Biochemist: How does a nanobody grip a site where greasy side chains sit among charges and exposed backbone? That is the problem posed by this CBS domain-containing protein from rosids.

Target sequence: MVALRIEVLLGFNKSMLSPYLLPQVLPGNPIERIMLPLETVRPLSGSLELKKVVMRLYREPVVPIIDDWGSCIGLLHREDCCEMNAPLSTMMRSPPPCVTTTTSIGHVVDLVLKKKYKMVIVVKHNNLNGTTHGSRAVGVFTAE

Starting nanobody: EVQLVESGGGLVQAGGSLRLSCVASGITLSGSINAWYRQPPGNERDWVATIDVRSTHYADSVKGRFTVSRDNAKNTLYLQMNSLEPEDTATYYCWDLRGNIWGQGTLVTVSS

Predicted starting complex, target first:
């Protein structure tokens, strides 16, 4: 799966616009068409100490943080990391900015640009007997 | 423009001392995590010491001999190296986590 950059979604760049990508990236389409599945970005437990994972932040400016139950509880930004022996949850930004799987690509891009988010968590509502019952993180959208 | 510039390297006799400096521009070191690494000739880059907002940390091979410190007013990271050994011969690099940036390195040669 090819990660899409915000420049492709917003800018006119004919070398980046292929016929295979255009239908998926139309602003009216749901964000789930282009999101990265949450497991592919390898979220980190908030209870881990920074020293055990600091090398990961060389390559990844933002990492999703999960609790012991797998729920996404925040985002760890490289620029906020300040203590090697501290748990990641003490340095993360919480709550994470969220959108749903059905939020349009155009709305997500507008949100990212206005708020200058580096990452947005995509959640899915759990339906029970046709009624929305809770939500879970299923993906991410990145501005990089 | 963001850069880290190391200085203070040179040739020193075994048992001697050197003080390395790393001056940051375009980025503030206070509040970040900074580290010194070294690359011996023909070898990979090895971790030496780290300073964060609360404490300092050292590789076992340098504990008691090296001290990392930071002068936030001068935006400068230091490495005081005492009791130098030939095995300390390497190019020393400073690193800043917040900017994810390395310096160009300064060569330290310890003769026997």
């Amino acid at each position: 799966m090819v990660a899409l950059r915000i420049e492709v979604l917003l800018g006119f760049n004919k070398s980046m616009l292929s016929p295979y990508l255009l239908p998926q990236v139309l602003p009216g389409n749901p964000i789930e068409r282009i999101m990265l599945p949450l497991e592919t970005v390898r979220p980190l437990s908030g209870s881990l100490e920074l020293k055990k994972v600091v090398m990961r932040l060389y390559r990844e400016p933002v990492v999703p943080i999960i609790d012991d139950w797998g729920s996404c509880i925040g985002l760890l930004h490289r620029e906020d990391c300040c203590e090697m022996n501290a748990p990641l949850s003490t340095m993360m930004r919480s709550p994470p900015p969220c959108v749903t799987t059905t939020t349009s690509i155009g709305h997500v891009v507008d949100l990212v640009l206005k708020k200058k988010y580096k990452m947005v968590i995509v959640v899915k509502h759990n339906n029970l007997n046709g009624t929305t019952h809770g939500s879970r993180a299923v993906g991410v959208f990145t501005a990089e | 423009e963001v850069q880290l510039v190391e200085s203070g390297g040179g040739l020193v006799q075994a048992g001697g001392s050197l003080r390395l400096s790393c001056v940051a521009s375009g980025i503030t070191l206070s509040g970040s995590i900074n580290a010194w690494y070294r690359q011996p000739p023909g070898n990979e880059r090895d971790w030496v010491a780290t300073i964060d907002v609360r404490s300092t940390h050292y590789a076992d091979s340098v504990k008691g001999r090296f001290t990392v410190s930071r002068d936030n007013a001068k935006n400068t990271l230091y490495l005081q190296m005492n009791s130098l050994e030939p095995e300390d011969t390497a190019t020393y690099y400073c690193w800043d986590l917040r900017g994810n940036i390395w310096g160009q390195g300064t060569l330290v040669t310890v003769s026997s």

Structural biologist: It has to cover the nonpolar surface while giving polar groups suitable partners. All structures and outcomes here are predictions from evaluating modelled interfaces, not measurements. The target offers helical residues, including V54, Y58, R78 and E79, and a loop from C81 to N85. Mutations are always in the binder, and numbering is sequential along each chain, without an antibody scheme.

Biochemist: We start with L97->F and N100->E in CDR3. The leucine touches target V54 and R78; the asparagine touches target Y58 and R78 and hydrogen-bonds to the Y58 backbone. Is predicted binding stronger or weaker?

Structural biologist: Neither; about equal, so the starting design stays. The phenylalanine adds target L57, Y58 and C81, but the glutamate keeps only its packing against Y58, and binder Y37 loses its hydrogen bond to that tyrosine. Gains and losses may cancel.

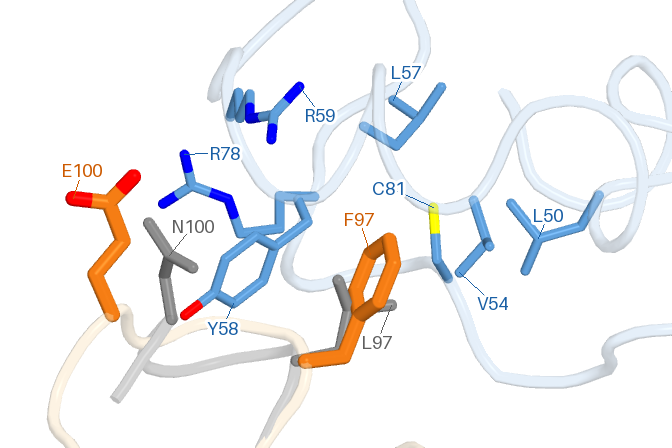
L97->F and N100->E near target V54, Y58 and R78, with old side chains gray, new ones orange and target residues blue. Each close-up shows one of several predicted models, with close polar atoms joined by dashes; the text goes by what most predictions agree on, which may be fewer bonds.

Biochemist: Next are G31->A, I33->S and L97->F. The glycine grazes target C81 and C82, the isoleucine rests on both and M84, and the leucine meets V54 and R78. Before I order this, is it predicted to hurt binding?

Structural biologist: Yes, predicted binding suffers greatly, and no reliable pose emerges. Since the phenylalanine is tolerated in the previous round, I suspect the CDR1 mutations, perhaps the loss of isoleucine's nonpolar cover over the loop.

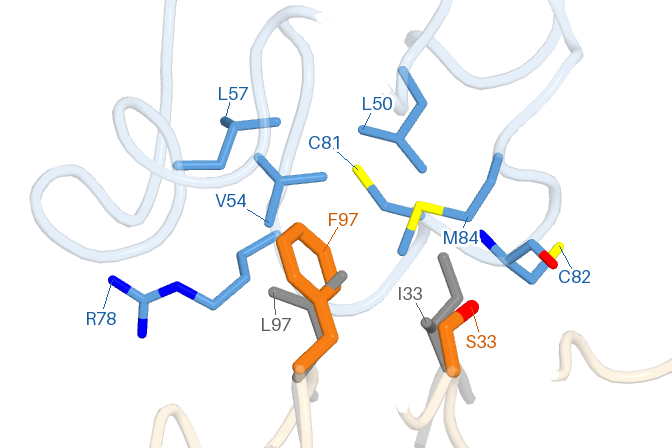
L97->F and I33->S near target V54, R78, C81, C82 and M84.

Biochemist: Is weaker binding expected from S32->I, R54->E and R98->L? Binder S32 brushes target C81, binder R54 forms a salt bridge with target E83, and binder R98 lies against target E79.

Structural biologist: Yes, far weaker binding is predicted. The new contacts are uncertain, but removing both arginines and adding a carboxylate probably suits this acidic surface poorly.

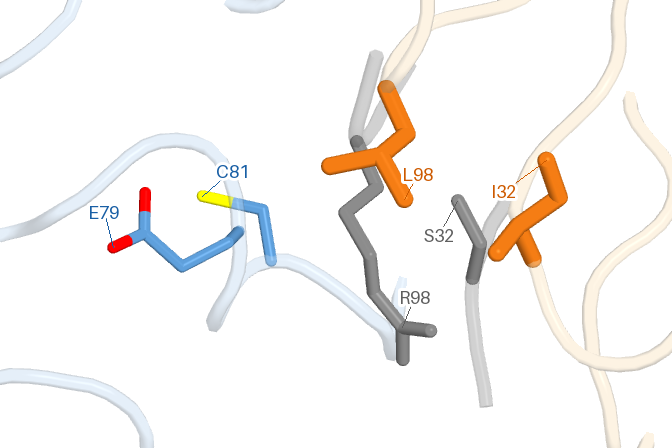
R98->L and S32->I near target E79 and C81.

Biochemist: Are T50->S, D52->S and R98->G predicted to hold the target more firmly? The threonine skims target M84, the aspartate touches E83 and hydrogen-bonds to the M84 backbone, and the arginine meets E79.

Structural biologist: No, far less firmly in the prediction, with no dependable placement. Serine may not reach the backbone as aspartate does, and glycine offers target E79 no side chain.

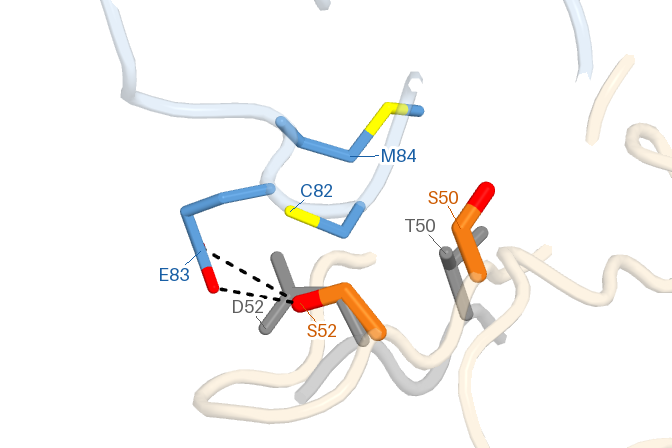
D52->S and T50->S near target C82, E83 and M84.

Biochemist: D52->N changes that aspartate at target E83 and M84, while W95->K replaces a tryptophan resting on target Y58. Stronger or weaker?

Structural biologist: Weaker, by prediction, and the geometry is unresolved. Neutral asparagine may accept the backbone hydrogen bond less well, and lysine's charge could be costly to bury.

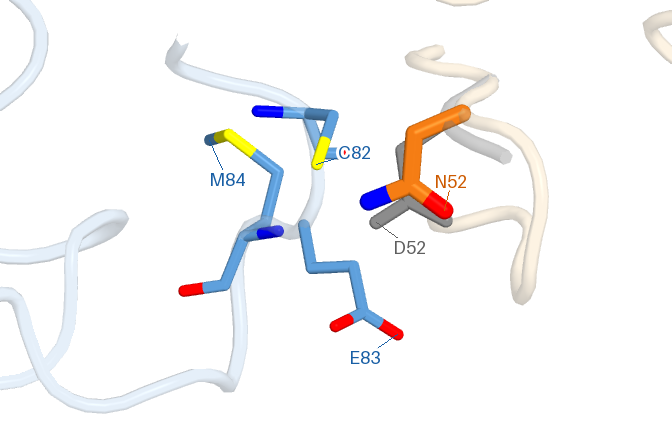
D52->N, overlaid on the earlier pose, near target C82, E83 and M84.

Biochemist: Do R54->K, R98->L and N100->D hurt? The arginines meet target E83 and E79, respectively, and the asparagine meets target Y58 and R78.

Structural biologist: Yes, computed binding suffers badly, leaving no trustworthy contacts to inspect. Lysine preserves a positive charge, but the other mutations make CDR3 more negative, which may be unwelcome near target E79.

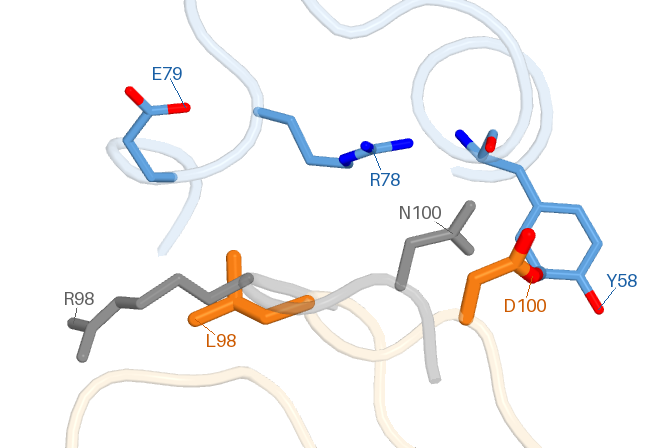
R98->L and N100->D near target Y58, R78 and E79.

Biochemist: Binder H57 leans on target M84, and binder L97 on target V54 and R78. Is H57->Q with L97->Q expected to bind less well than the best design so far?

Structural biologist: Yes, much weaker binding is expected, without a settled pose. Polar amides are plausibly poor substitutes against methionine and valine.

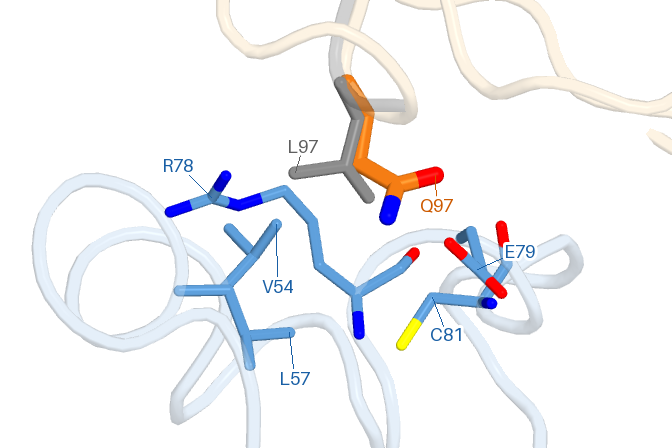
L97->Q, overlaid on the earlier pose, near target V54, L57 and R78.

Biochemist: I'm curious about I33->Y and V53->Y. The isoleucine covers target C81, C82 and M84; the valine touches target C82, and their backbones share a hydrogen bond. Is the modelled grip firmer?

Structural biologist: No, it is predicted to be far looser. The arrangement is uncertain, but bulky rings might crowd the target loop and hold the backbones apart.

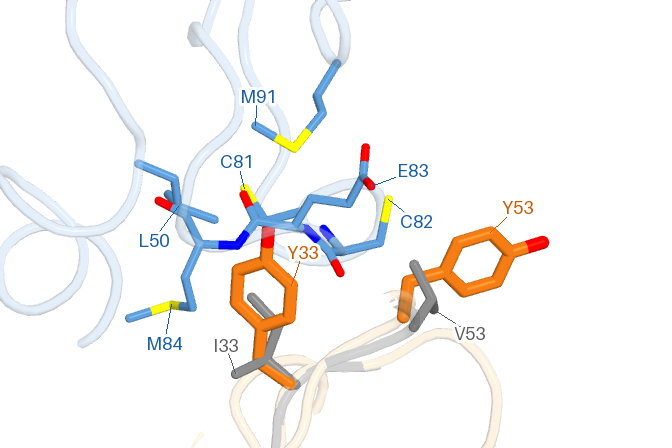
I33->Y and V53->Y, overlaid on the earlier pose, near target C81, C82, E83 and M84.

Biochemist: Pick the word for D52->N with R98->Y, replacing the aspartate at target E83 and M84 and the arginine at target E79: stronger or weaker?

Structural biologist: Much weaker in the model, with no convincing pose. Both mutations remove charged groups that may suit their partners, and I can't separate their effects.

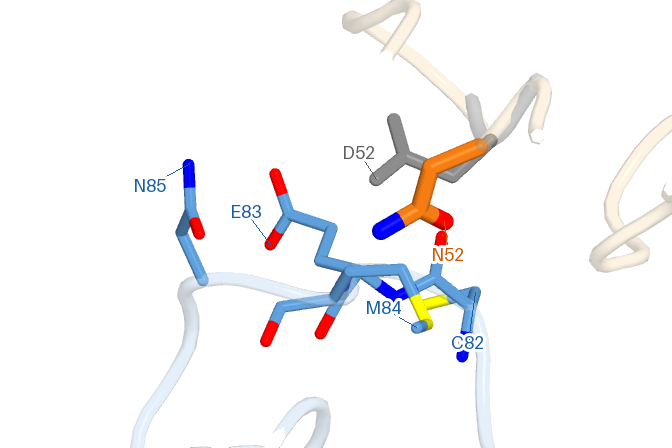
D52->N, overlaid on the earlier pose, near target C82, E83, M84 and N85.

Biochemist: Before S32->Y and R98->Y go on the order sheet, do they hurt? The serine only grazes target C81, while the arginine contacts target E79.

Structural biologist: Yes, predicted binding drops sharply. No clear placement emerges, though losing the positive charge beside target E79 is again a suspect, as is the added bulk in CDR1.

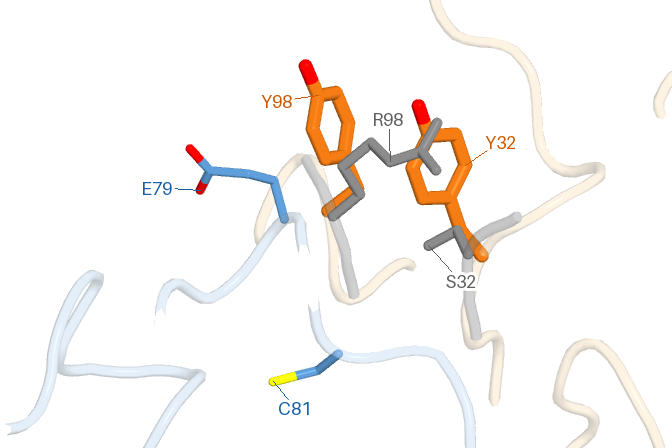
R98->Y and S32->Y near target E79 and C81.

Biochemist: Is weaker binding predicted for D52->P and N100->D? The original residues hydrogen-bond to the backbone of target M84 and Y58, respectively.

Structural biologist: Yes, far weaker binding is predicted, and the contacts can't be assigned. Proline's side chain cannot accept a hydrogen bond and might distort CDR2, though the new aspartate could also contribute.

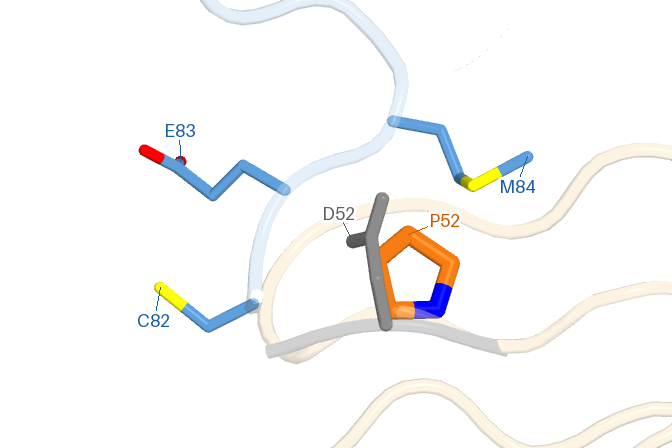
D52->P, overlaid on the earlier pose, near target C82, E83 and M84.

Biochemist: Are S32->G and W95->T expected to leave the target bound more firmly? The serine brushes target C81, and the tryptophan lies against target Y58.

Structural biologist: Yes, far more firmly by prediction, making this the best design so far. The glycine has no lasting contact, while the threonine both touches target Y58 and hydrogen-bonds to it. Binder Y37 gives up its own bond to that tyrosine and packs against target M55. Binder T50 settles onto target M84, and binder L97 reaches target L57. A small hydroxyl-bearing residue may let the surfaces fit more closely, although this round doesn't isolate it. Both mutations carry forward.

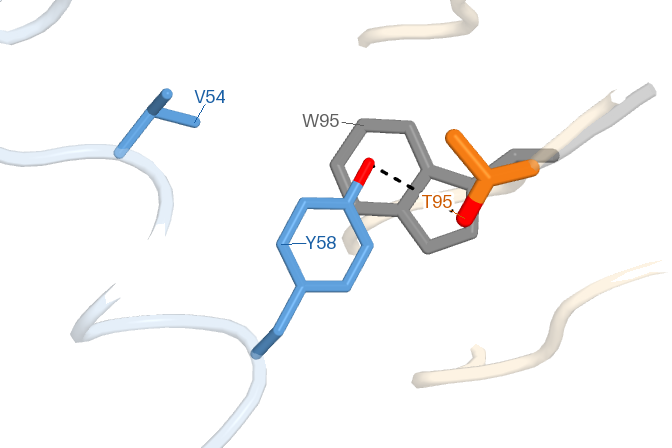
W95->T near target V54 and Y58.

Biochemist: On that background come R54->Y and L97->Q. The arginine pairs with target E83, and the leucine now sits among target V54, L57, Y58 and R78. Stronger or weaker?

Structural biologist: Far weaker, as computed, with no credible pose. Losing a salt bridge while putting an amide into a largely nonpolar patch is the likely cost.

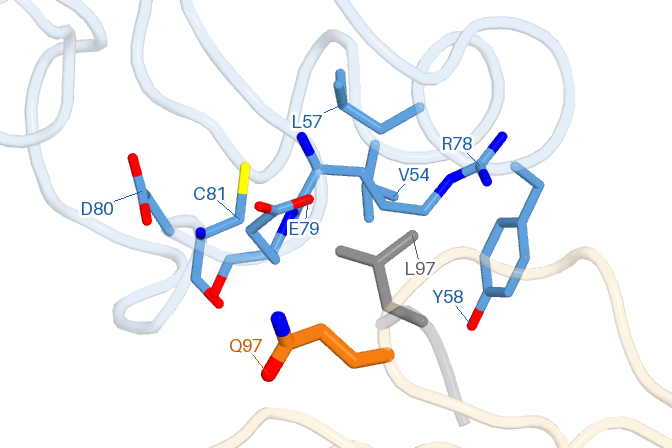
L97->Q, overlaid on the earlier pose, near target V54, L57, Y58 and R78.

Biochemist: G32->S restores the serine, alongside N34->S and S55->G. None of the outgoing residues touches the target consistently. Does this hurt?

Structural biologist: No, it is predicted to help, and all three carry into the new best design so far. The incoming residues make no steady contact either, but binder W102 now packs against target M55. Direct contacts don't explain the gain; the binder's loops may settle differently.

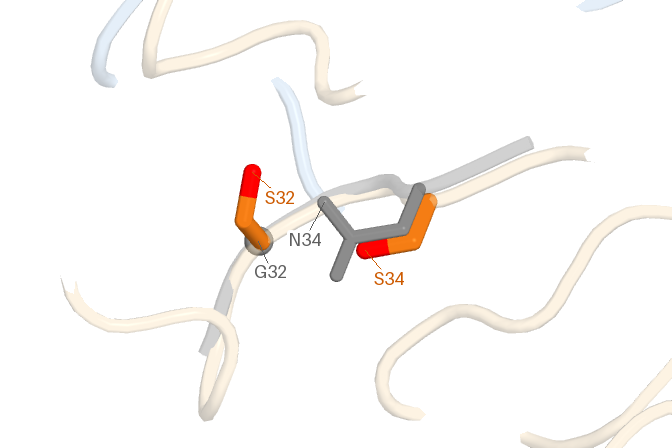
G32->S and N34->S, with no target residue close enough to draw.

Biochemist: Would weaker binding be expected from H57->N, T95->Q and L97->Y? The histidine touches target M84, the threonine hydrogen-bonds to target Y58, and the leucine occupies the patch around target V54.

Structural biologist: Yes, much weaker binding is predicted, with the pose undetermined. Glutamine may be too long to reproduce threonine's bond, and tyrosine's hydroxyl may lack a partner.

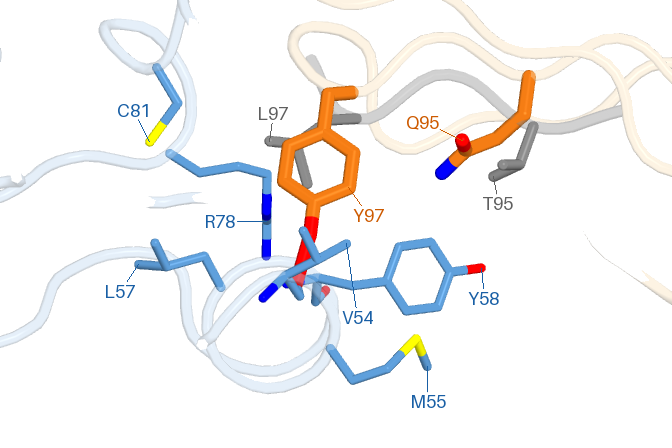
L97->Y and T95->Q near target V54, M55, L57, Y58 and R78.

Biochemist: Is the predicted hold firmer with D52->F and L97->R? The aspartate bonds to the target's M84 backbone, and the leucine contacts target V54, L57, Y58 and R78.

Structural biologist: No, the modelled hold is far weaker. Without a reliable structure I can only infer why: phenylalanine cannot make that bond, and arginine brings positive charge toward target R78.

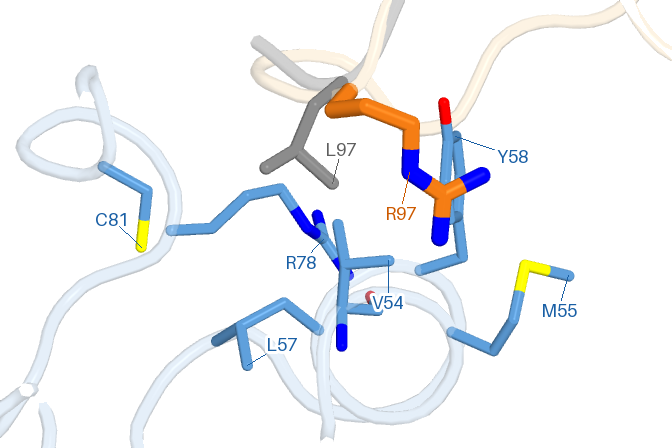
L97->R, overlaid on the earlier pose, near target V54, L57, Y58 and R78.

Biochemist: Take S30->R, S34->L and H57->Y. Neither serine has a steady target contact, and the histidine rests on target M84. Stronger or weaker?

Structural biologist: Weaker, the prediction says. The tyrosine keeps target M84 and adds N85, the arginine and leucine find no steady partner, and binder W102 loses target M55. That contact appears and disappears in rounds that mutate binder position 34, hinting that a small residue there helps indirectly.

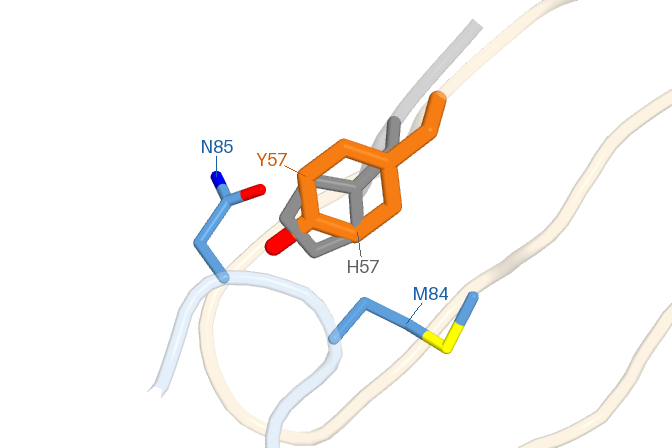
H57->Y near target M84 and N85.

Biochemist: Would T50->Y, D52->Q and L97->Y hurt? The threonine touches target M84, the aspartate engages E83 and M84, and the leucine sits in the target's V54 patch.

Structural biologist: Yes, predicted binding suffers severely, and no pose is dependable. Every replacement is larger, so crowding is plausible.

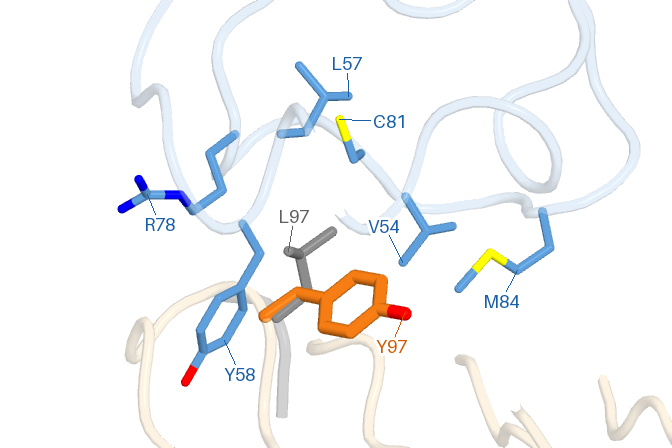
L97->Y near target V54, L57, Y58, R78 and M84.

Biochemist: Which design comes out best overall?

Structural biologist: The one carrying N34->S, S55->G and W95->T. It is predicted to bind far better than the start, with moderate confidence in its interface.

Final nanobody: EVQLVESGGGLVQAGGSLRLSCVASGITLSGSISAWYRQPPGNERDWVATIDVRGTHYADSVKGRFTVSRDNAKNTLYLQMNSLEPEDTATYYCTDLRGNIWGQGTLVTVSS

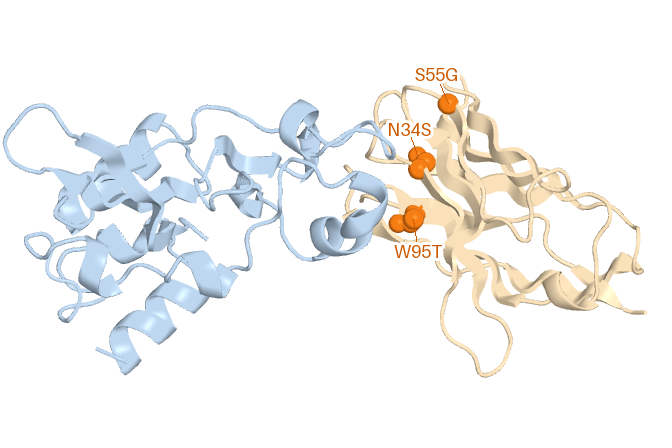
The whole final complex, with the target pale blue, the binder pale orange and side chains that differ from the start as orange spheres.

Biochemist: So what does this target want from a binder?

Structural biologist: At the target's helices, the predictions favor a small hydrogen-bonding residue, binder T95, against target Y58, and a nonpolar one, binder L97, among target V54, L57, Y58 and R78. The binder's aromatic Y37 and W102 cover target M55, and its N100 touches target R78.

Along the target's loop, they favor compact nonpolar side chains at binder I33 and V53, hydrogen bonds to the target backbone from binder D52 and V53, and binder T50 and H57 against target M84. Binder R54 and R98 supply positive charge beside target E83 and E79. Small residues at binder positions 34 and 55 may help indirectly.

Because the mutations come in groups, individual preferences remain inferences. Still, the predictions argue against removing those arginines, replacing binder D52, crowding the loop with large rings, or putting polar or charged groups at binder position 97.